Q: The target is UPF0102 protein KJ904_04430, from Alphaproteobacteria.

Target sequence: MSRSRQTRQAARQRGRAAETLCVWWLRLKGYRIIGRDLRTPVGEIDILARRGDTLAVIEVKARATQDDAGAAILPAQQRRIARALDWVVQRRGDLQALSPRFDAMLIGGGRLPRHLTDAWRIE

Starting minibinder: MSEEERERLRRLAERLLEAFVAEHPGGEPTPEEIEEFRRELFRAYRRKGVSVRPEAFLAFLDEVLQ

The predicted pose of the binder on its target:
Amino acid sequence: MSRSRQTRQAARQRGRAAETLCVWWLRLKGYRIIGRDLRTPVGEIDILARRGDTLAVIEVKARATQDDAGAAILPAQQRRIARALDWVVQRRGDLQALSPRFDAMLIGGGRLPRHLTDAWRIE
Amino acid sequence: MSEEERERLRRLAERLLEAFVAEHPGGEPTPEEIEEFRRELFRAYRRKGVSVRPEAFLAFLDEVLQ
Repeated sequence: MSRSRQTRQAARQRGRAAETLCVWWLRLKGYRIIGRDLRTPVGEIDILARRGDTLAVIEVKARATQDDAGAAILPAQQRRIARALDWVVQRRGDLQALSPRFDAMLIGGGRLPRHLTDAWRIE
Repeated sequence: MSEEERERLRRLAERLLEAFVAEHPGGEPTPEEIEEFRRELFRAYRRKGVSVRPEAFLAFLDEVLQ
């Protein structure tokens, strides 16, 4: 029950705090959060939110404190996220009419998240 | 609006939100708390000379907070 367990607990709480800031940022912009940390048999979605007719699928990425380069998401990861979205939407008919948009949010460095809308497309 | 002005407004939102979140540790805000924060942010922006009508504020935030 030593210090290493407490350190891991603190790291998990910091990760949840950073993701919570992303949720607050999205809600400030008028999004409704549909789900967080959605795990499916075919992939995972960090945050799923809607605003109007847009269904935003958001990947949360860490960034270096001195580097604001945008988050590149590998094609294999993009496909897994898209499959996870399909899985979720098939179970949630209320989402089927919405237009999907794939976003990234960059967190870290003690700053507010950067929200990169339409960061990639599935074609 | 200039990129310099956008960055100043973004940083103001950042400071206010960090303070607001610190007042609600461990939990998600209620819809009422989010709306109150949005009103506080709107008032803060007006004091900085931003001229945006209340009904256009969410679209303005989309532009500022990219």

A: All structures and binding effects discussed here are predicted by computation, not measured.

Q: What does A13W/F37R do to the starting binder?

A: Binder A13 rests against target W25, and binder F37 against target L28. The modelled interface deteriorates, so the starting design remains the parent. The mutant has no reliable placement. Tryptophan may be too bulky, or arginine's charge may suit a leucine surface poorly.

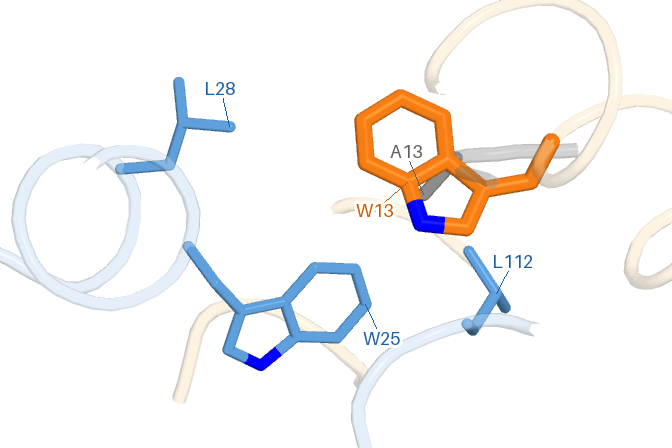
A13W beside target W25, L28 and L112, with the old side chain gray, the new one orange and target residues blue. Dashes in these pictures mark polar contacts in a single prediction; the discussion ignores those that don't recur across predictions.

Q: What about A13G/E28Y?

A: Binder A13 touches target W25, while E28, in the binder's loop, forms salt bridges with target R27 and R36. The pair is predicted to be neutral and is not kept. Glycine makes no steady contact, and binder L17 loses target W24. The tyrosine lies against target T20 and W24 and hydrogen-bonds to R36, perhaps offsetting those losses.

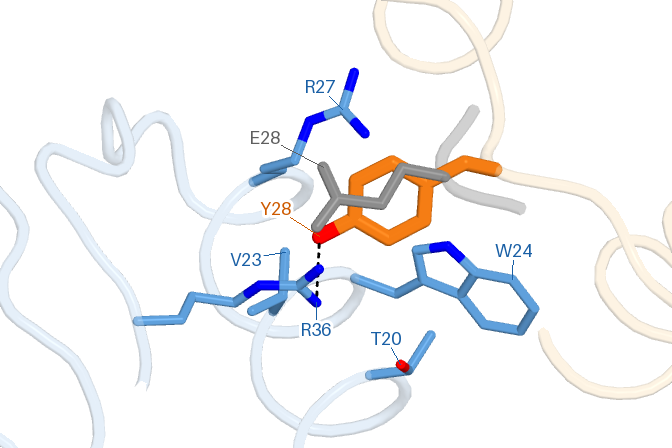
E28Y among target T20, W24, R27 and R36.

Q: And P25G/E28D?

A: Binder P25 has no steady contact, and E28 pairs with target R27 and R36. The modelled interface improves, making this the parent. Aspartate keeps only the R36 bridge and glycine stays unengaged, but binder R10, G27 and P29 gain contacts with target W25, W24 and V23, respectively. The loop may settle more comfortably, through either change.

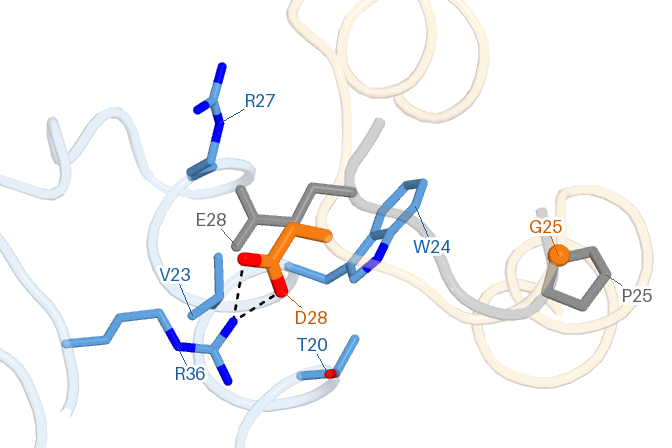
P25G/E28D near target V23, W24, R27 and R36.

Q: How does L17K/E33Q/I34F fare?

A: All three original residues touch target W24, with L17 also reaching target W25 and I34 target R27. The mutant is predicted to weaken binding greatly and is dropped. No dependable pose emerges. Lysine's charge beside the tryptophans, or crowding by phenylalanine, could be responsible.

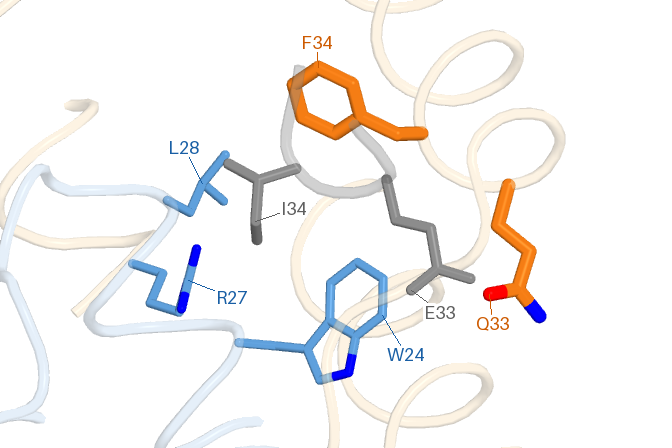
E33Q/I34F laid onto the parent's pose, with target W24, R27 and L28.

Q: What happens with E18F/P31D/F37L?

A: In the binder, E18 has no steady partner, P31 grazes target R27, and F37 meets target L28. The modelled interface improves greatly, and all three changes carry forward. F18 packs against target L21 and R111, D31 forms a salt bridge with target R27, and L37 spans target W24 and L28. Binder E14 also gains bonds to target R111 and the L112 backbone. Broader nonpolar coverage and charge pairing probably help, though their shares are unknown.

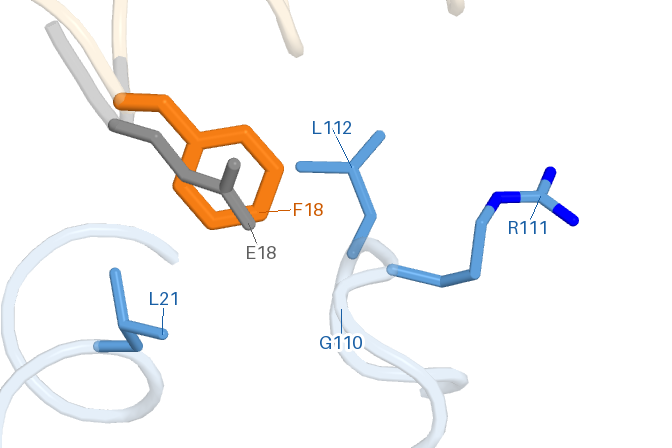
E18F beside target L21, G110, R111 and L112.

Q: What does G27M/P29D do?

A: The binder's G27 backbone hydrogen-bonds to target W24, and P29 nestles against target V23 and W24. The pair is predicted to be strongly deleterious, so the parent stands. The mutant cannot be placed with confidence. Glycine's flexibility and proline's rigid ring may together shape the loop around that tryptophan.

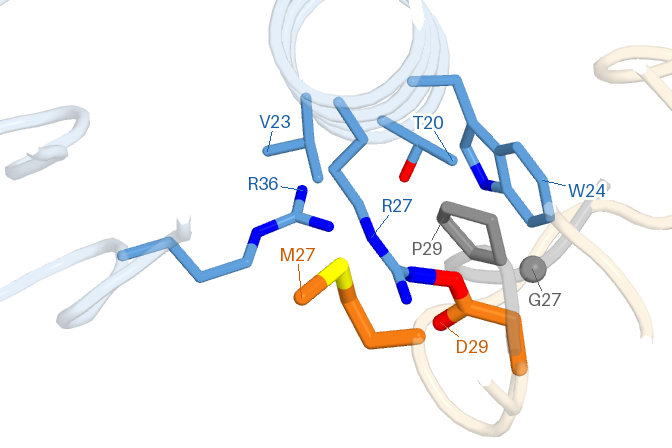
G27M/P29D near target V23, W24, R27 and R36.

Q: How about L17V/D28W/D62E?

A: Binder L17 touches target W24, W25 and L112, while binder D28 and D62 pair with target R36 and R51, respectively. Predicted binding is essentially unchanged, and the parent stays. Valine loses W24, tryptophan trades the salt bridge for packing against target I33 and R36, and glutamate still reaches R51. Gains and losses may cancel.

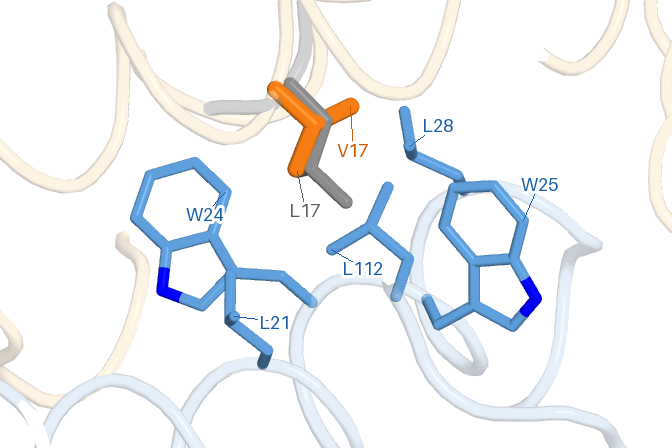
L17V amid target L21, W24, W25 and L112.

Q: What comes of A13T/E33T?

A: Binder A13 now only brushes target W25, and binder E33 lies against target W24. This is predicted to strengthen binding and becomes the parent. T13 grazes target L28, while T33 holds target W24, joined by binder H24. Several other contacts disappear, including binder L17's with target W25, so the contacts do not clearly explain the gain.

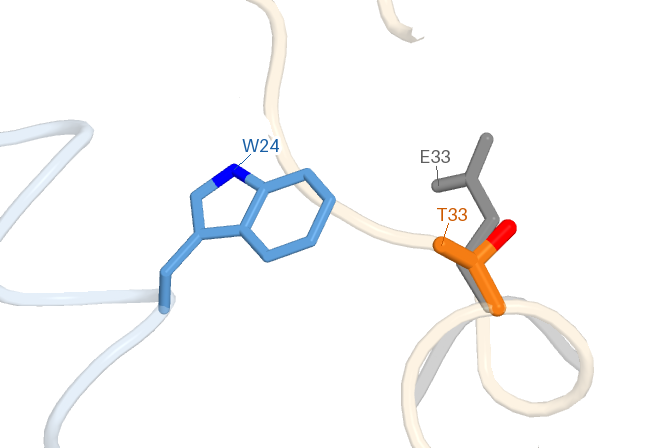
E33T beside target W24.

Q: And D28E/I34T?

A: Binder D28 pairs with target R36, and binder I34 leans on target R27. The modelled interface deteriorates, and neither change is kept. Both contacts survive, and threonine adds a hydrogen bond to R27, but binder H24 loses target W24 and binder R38 loses the target's L28 backbone. Those indirect losses may outweigh the new bonding.

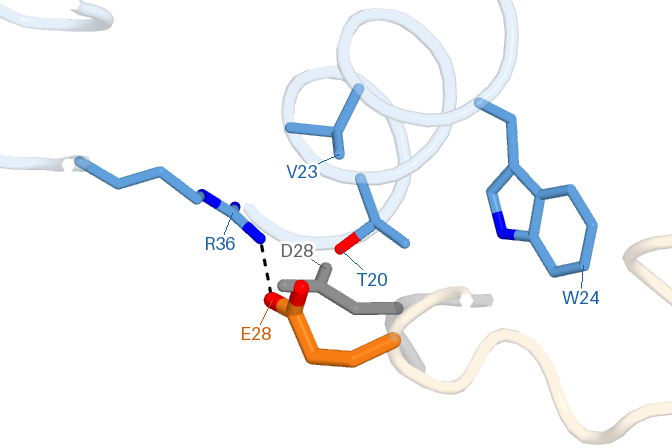
D28E near target T20, V23, W24 and R36.

Q: What is predicted for G27N/P29M/R38L?

A: Binder G27 and P29 engage target W24, P29 also bonds to target R27, and binder R38 hydrogen-bonds to the target backbone at R27 and L28. Binding is predicted to weaken sharply, and the mutant is set aside without a trustworthy pose. A disturbed loop is again plausible, and leucine cannot replace arginine's side-chain hydrogen bonds.

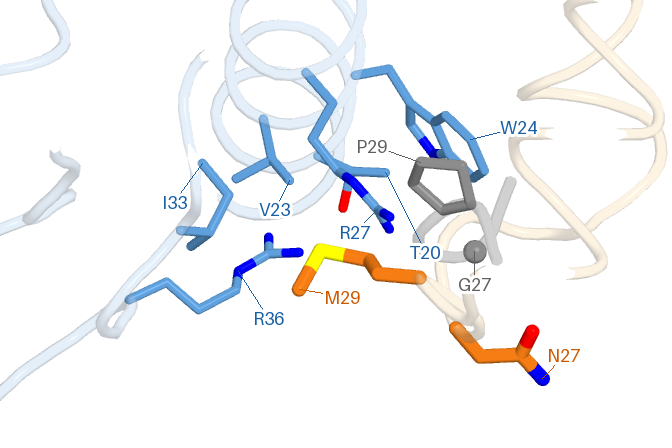
G27N/P29M beside target V23, W24, R27 and R36.

Q: What about E14G/I34R?

A: Binder E14 forms a salt bridge with target R111 and a hydrogen bond to the L112 backbone, while binder I34 touches target R27. These changes are predicted to be highly deleterious and are discarded. No convincing placement results. Glycine removes a likely anchor and can destabilize a helix, while arginine may repel R27.

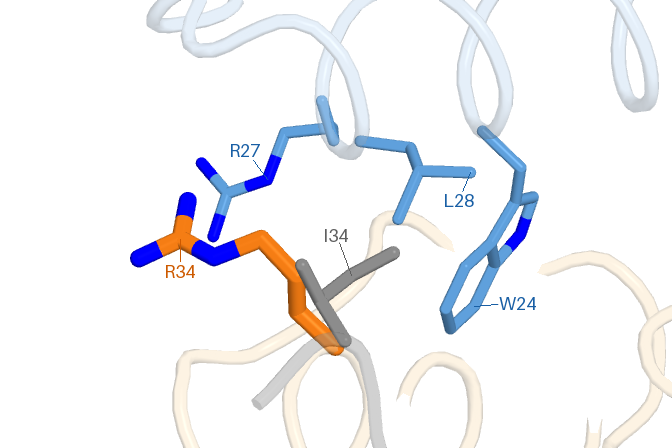
I34R near target W24, R27 and L28.

Q: How does F18R/L65F compare?

A: Binder F18 covers target L21, G110 and R111, and binder L65 meets target W25 and K29. The modelled interface is about as good, so the parent remains. Arginine gives up the packing for a hydrogen bond to the target's G110 backbone, while F65 contacts target W25 and L112. The exchanges may balance.

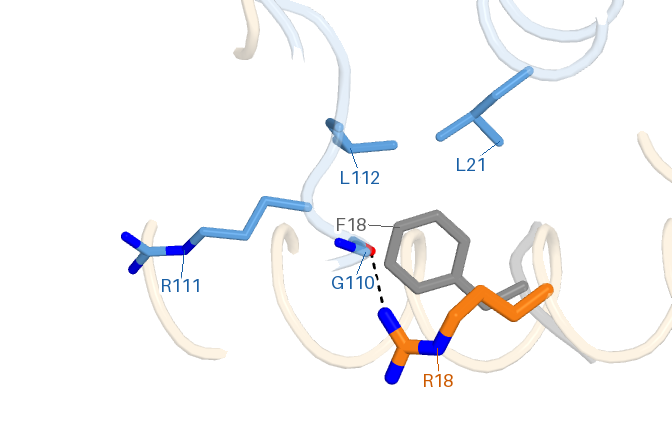
F18R beside target L21, G110, R111 and L112.

Q: What does R10V/R38M/D62Y do?

A: Binder R10 skims target W25, L112 and P113; R38 bonds to the target backbone; and D62 pairs with target K29 and R51. The mutant is predicted to weaken binding and is not adopted. Valine has no steady contact, methionine touches target L28, and tyrosine lies against target K29 and G30. Packing seemingly fails to repay the lost hydrogen bonds and salt bridges.

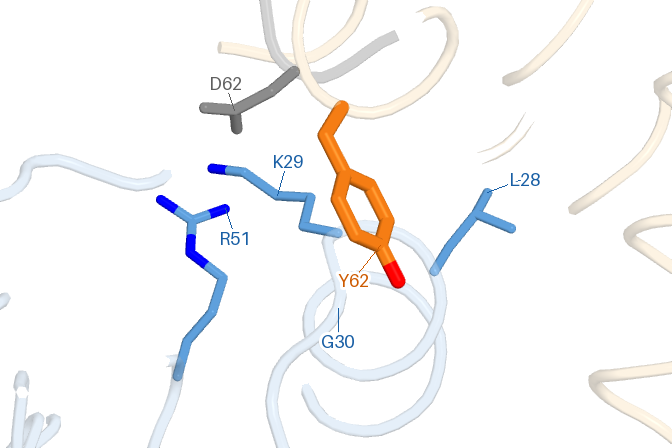
D62Y among target L28, K29, G30 and R51.

Q: And F18E/D28E/L37F?

A: Binder F18 sits on target L21, G110 and R111, D28 pairs with target R36, and L37 spans target W24 and L28. The modelled interface deteriorates markedly, leaving the parent in place. E18 has no steady partner, F37 retains only L28, and E28 keeps the bridge. Binder E14 also loses its bonds to target R111 and L112. A looser hold by the first helix may contribute, though no change is isolated.

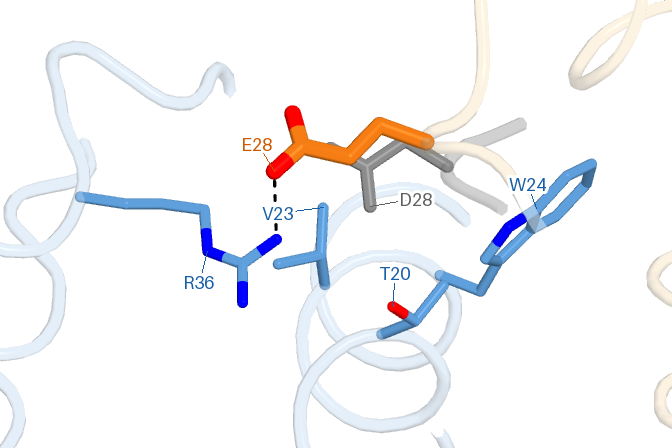
D28E with target T20, V23, W24 and R36.

Q: What happens with F18L/L65F?

A: Binder F18 contacts target L21, G110 and R111, and binder L65 target W25 and K29. This pair is predicted to be neutral and is not carried forward. L18 only grazes target L21 and G110, while F65 and binder T13 pack against target W25. Leucine may be adequate, or F65 may mask its cost.

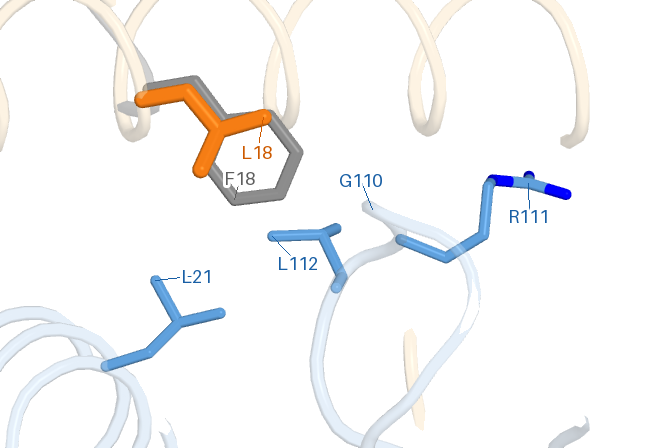
F18L near target L21, G110, R111 and L112.

Q: How about L58M/L65F?

A: Binder L58 scarcely reaches target L28, and L65 rests on target W25 and K29. The combination is predicted to be beneficial and becomes the parent. M58 lies against target K29, F65 spans target W25 and L112, and binder R10 and T13 gain packing nearby. Methionine's reach may matter, but the earlier L65F mutants also replace F18, so credit remains uncertain.

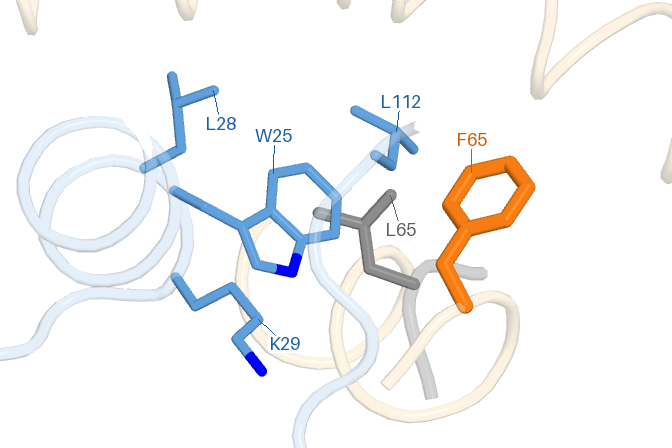
L65F amid target W25, L28, K29 and L112.

Q: What follows from T13I/M58L?

A: Binder T13 touches target W25 and L112, and binder M58 target K29. Binding is predicted to weaken greatly, so both changes are rejected. Isoleucine keeps threonine's partners, but leucine merely brushes target L28. Binder R10 loses target L112, and binder Q66 its bond to target W25. Lost K29 packing and extra bulk at position 13 may contribute, though the contacts hardly explain so large a drop.

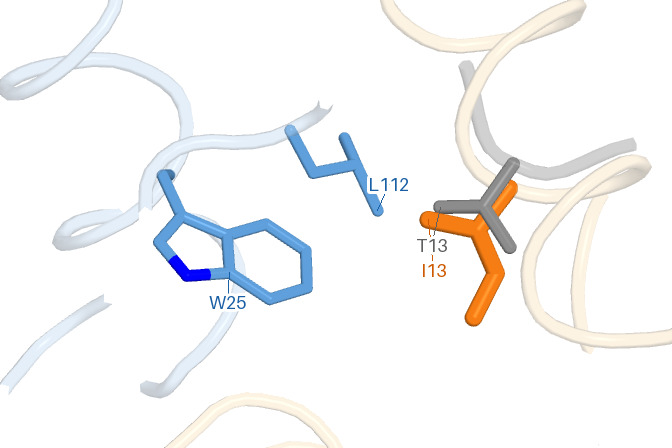
T13I beside target W25 and L112.

Q: What about F65W/Q66H?

A: Binder F65 packs against target W25 and L112, and the binder's Q66 backbone hydrogen-bonds to target W25 and K29. The modelled interface holds steady, and the parent is retained. These contacts all persist, probably because either aromatic ring fits and backbone bonds depend little on the side chain.

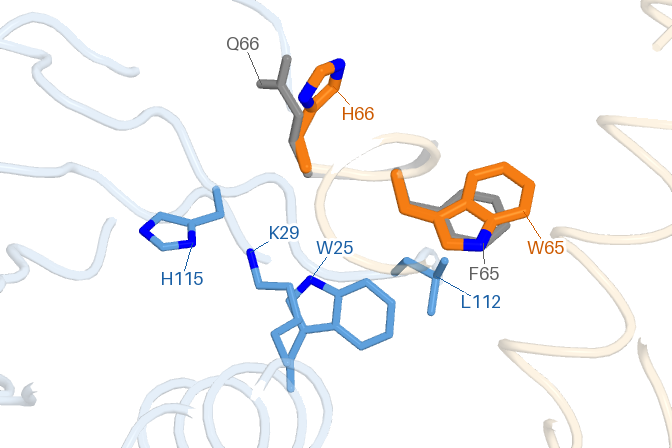
F65W/Q66H near target W25, K29, L112 and H115.

Q: And D31L/M58R?

A: Binder D31 pairs with target R27, and M58 touches target K29. The mutant is predicted to be neutral and is not kept. Leucine loses the salt bridge, but arginine packs against target K29 and G30, and binder L61 gains target W25 and K29. Arginine's long chain may stand in for methionine, with added packing offsetting the lost bridge.

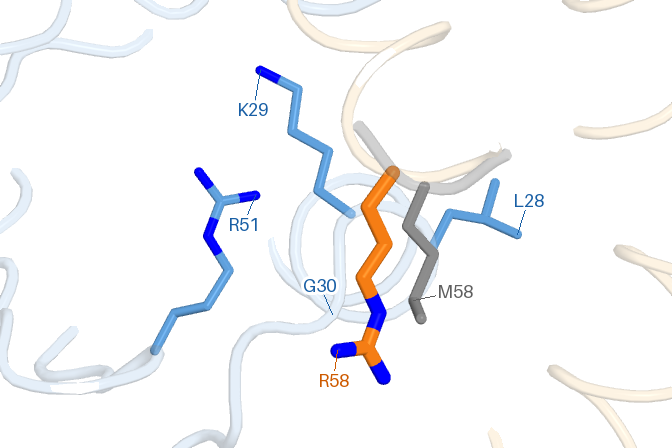
M58R among target L28, K29, G30 and R51.

Q: Which design comes out best overall?

A: It carries A13T/E18F/P25G/E28D/P31D/E33T/F37L/L58M/L65F. Its interface is confidently modelled and predicted to be far better than the starting one.

Final sequence: MSEEERERLRRLTERLLFAFVAEHGGGDPTDETIEELRRELFRAYRRKGVSVRPEAFMAFLDEVFQ

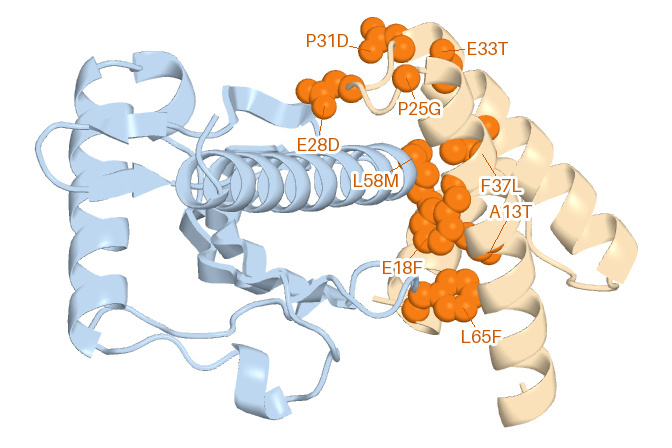
The whole final complex, with the target pale blue, the binder pale orange and side chains that differ from the start as orange spheres.

Q: What does this target want from a binder?

A: The predictions favor largely nonpolar coverage of target W24, W25 and L28. Binder L17, F20, V21, P29 and L37 surround the first, T13 and an aromatic residue at 65 meet the second, and leucines 37, 41 and 61 cover the third. They also favor phenylalanine over glutamate at binder position 18, and a long side chain at 58 that reaches target K29.

Around that patch, the favored polar contacts join binder E14 to target R111, D28 to target R36, D62 to target K29 and R51, and R38 to the target backbone. Binder D31's bridge appears more negotiable.

Because the changes come in groups, single-position lessons are inferences. Still, the predictions argue against replacing the binder's G27 and P29 together, stripping the polar groups from E14 or R38, putting bulky residues at 13, or placing positive charge at 17, 34 or 37.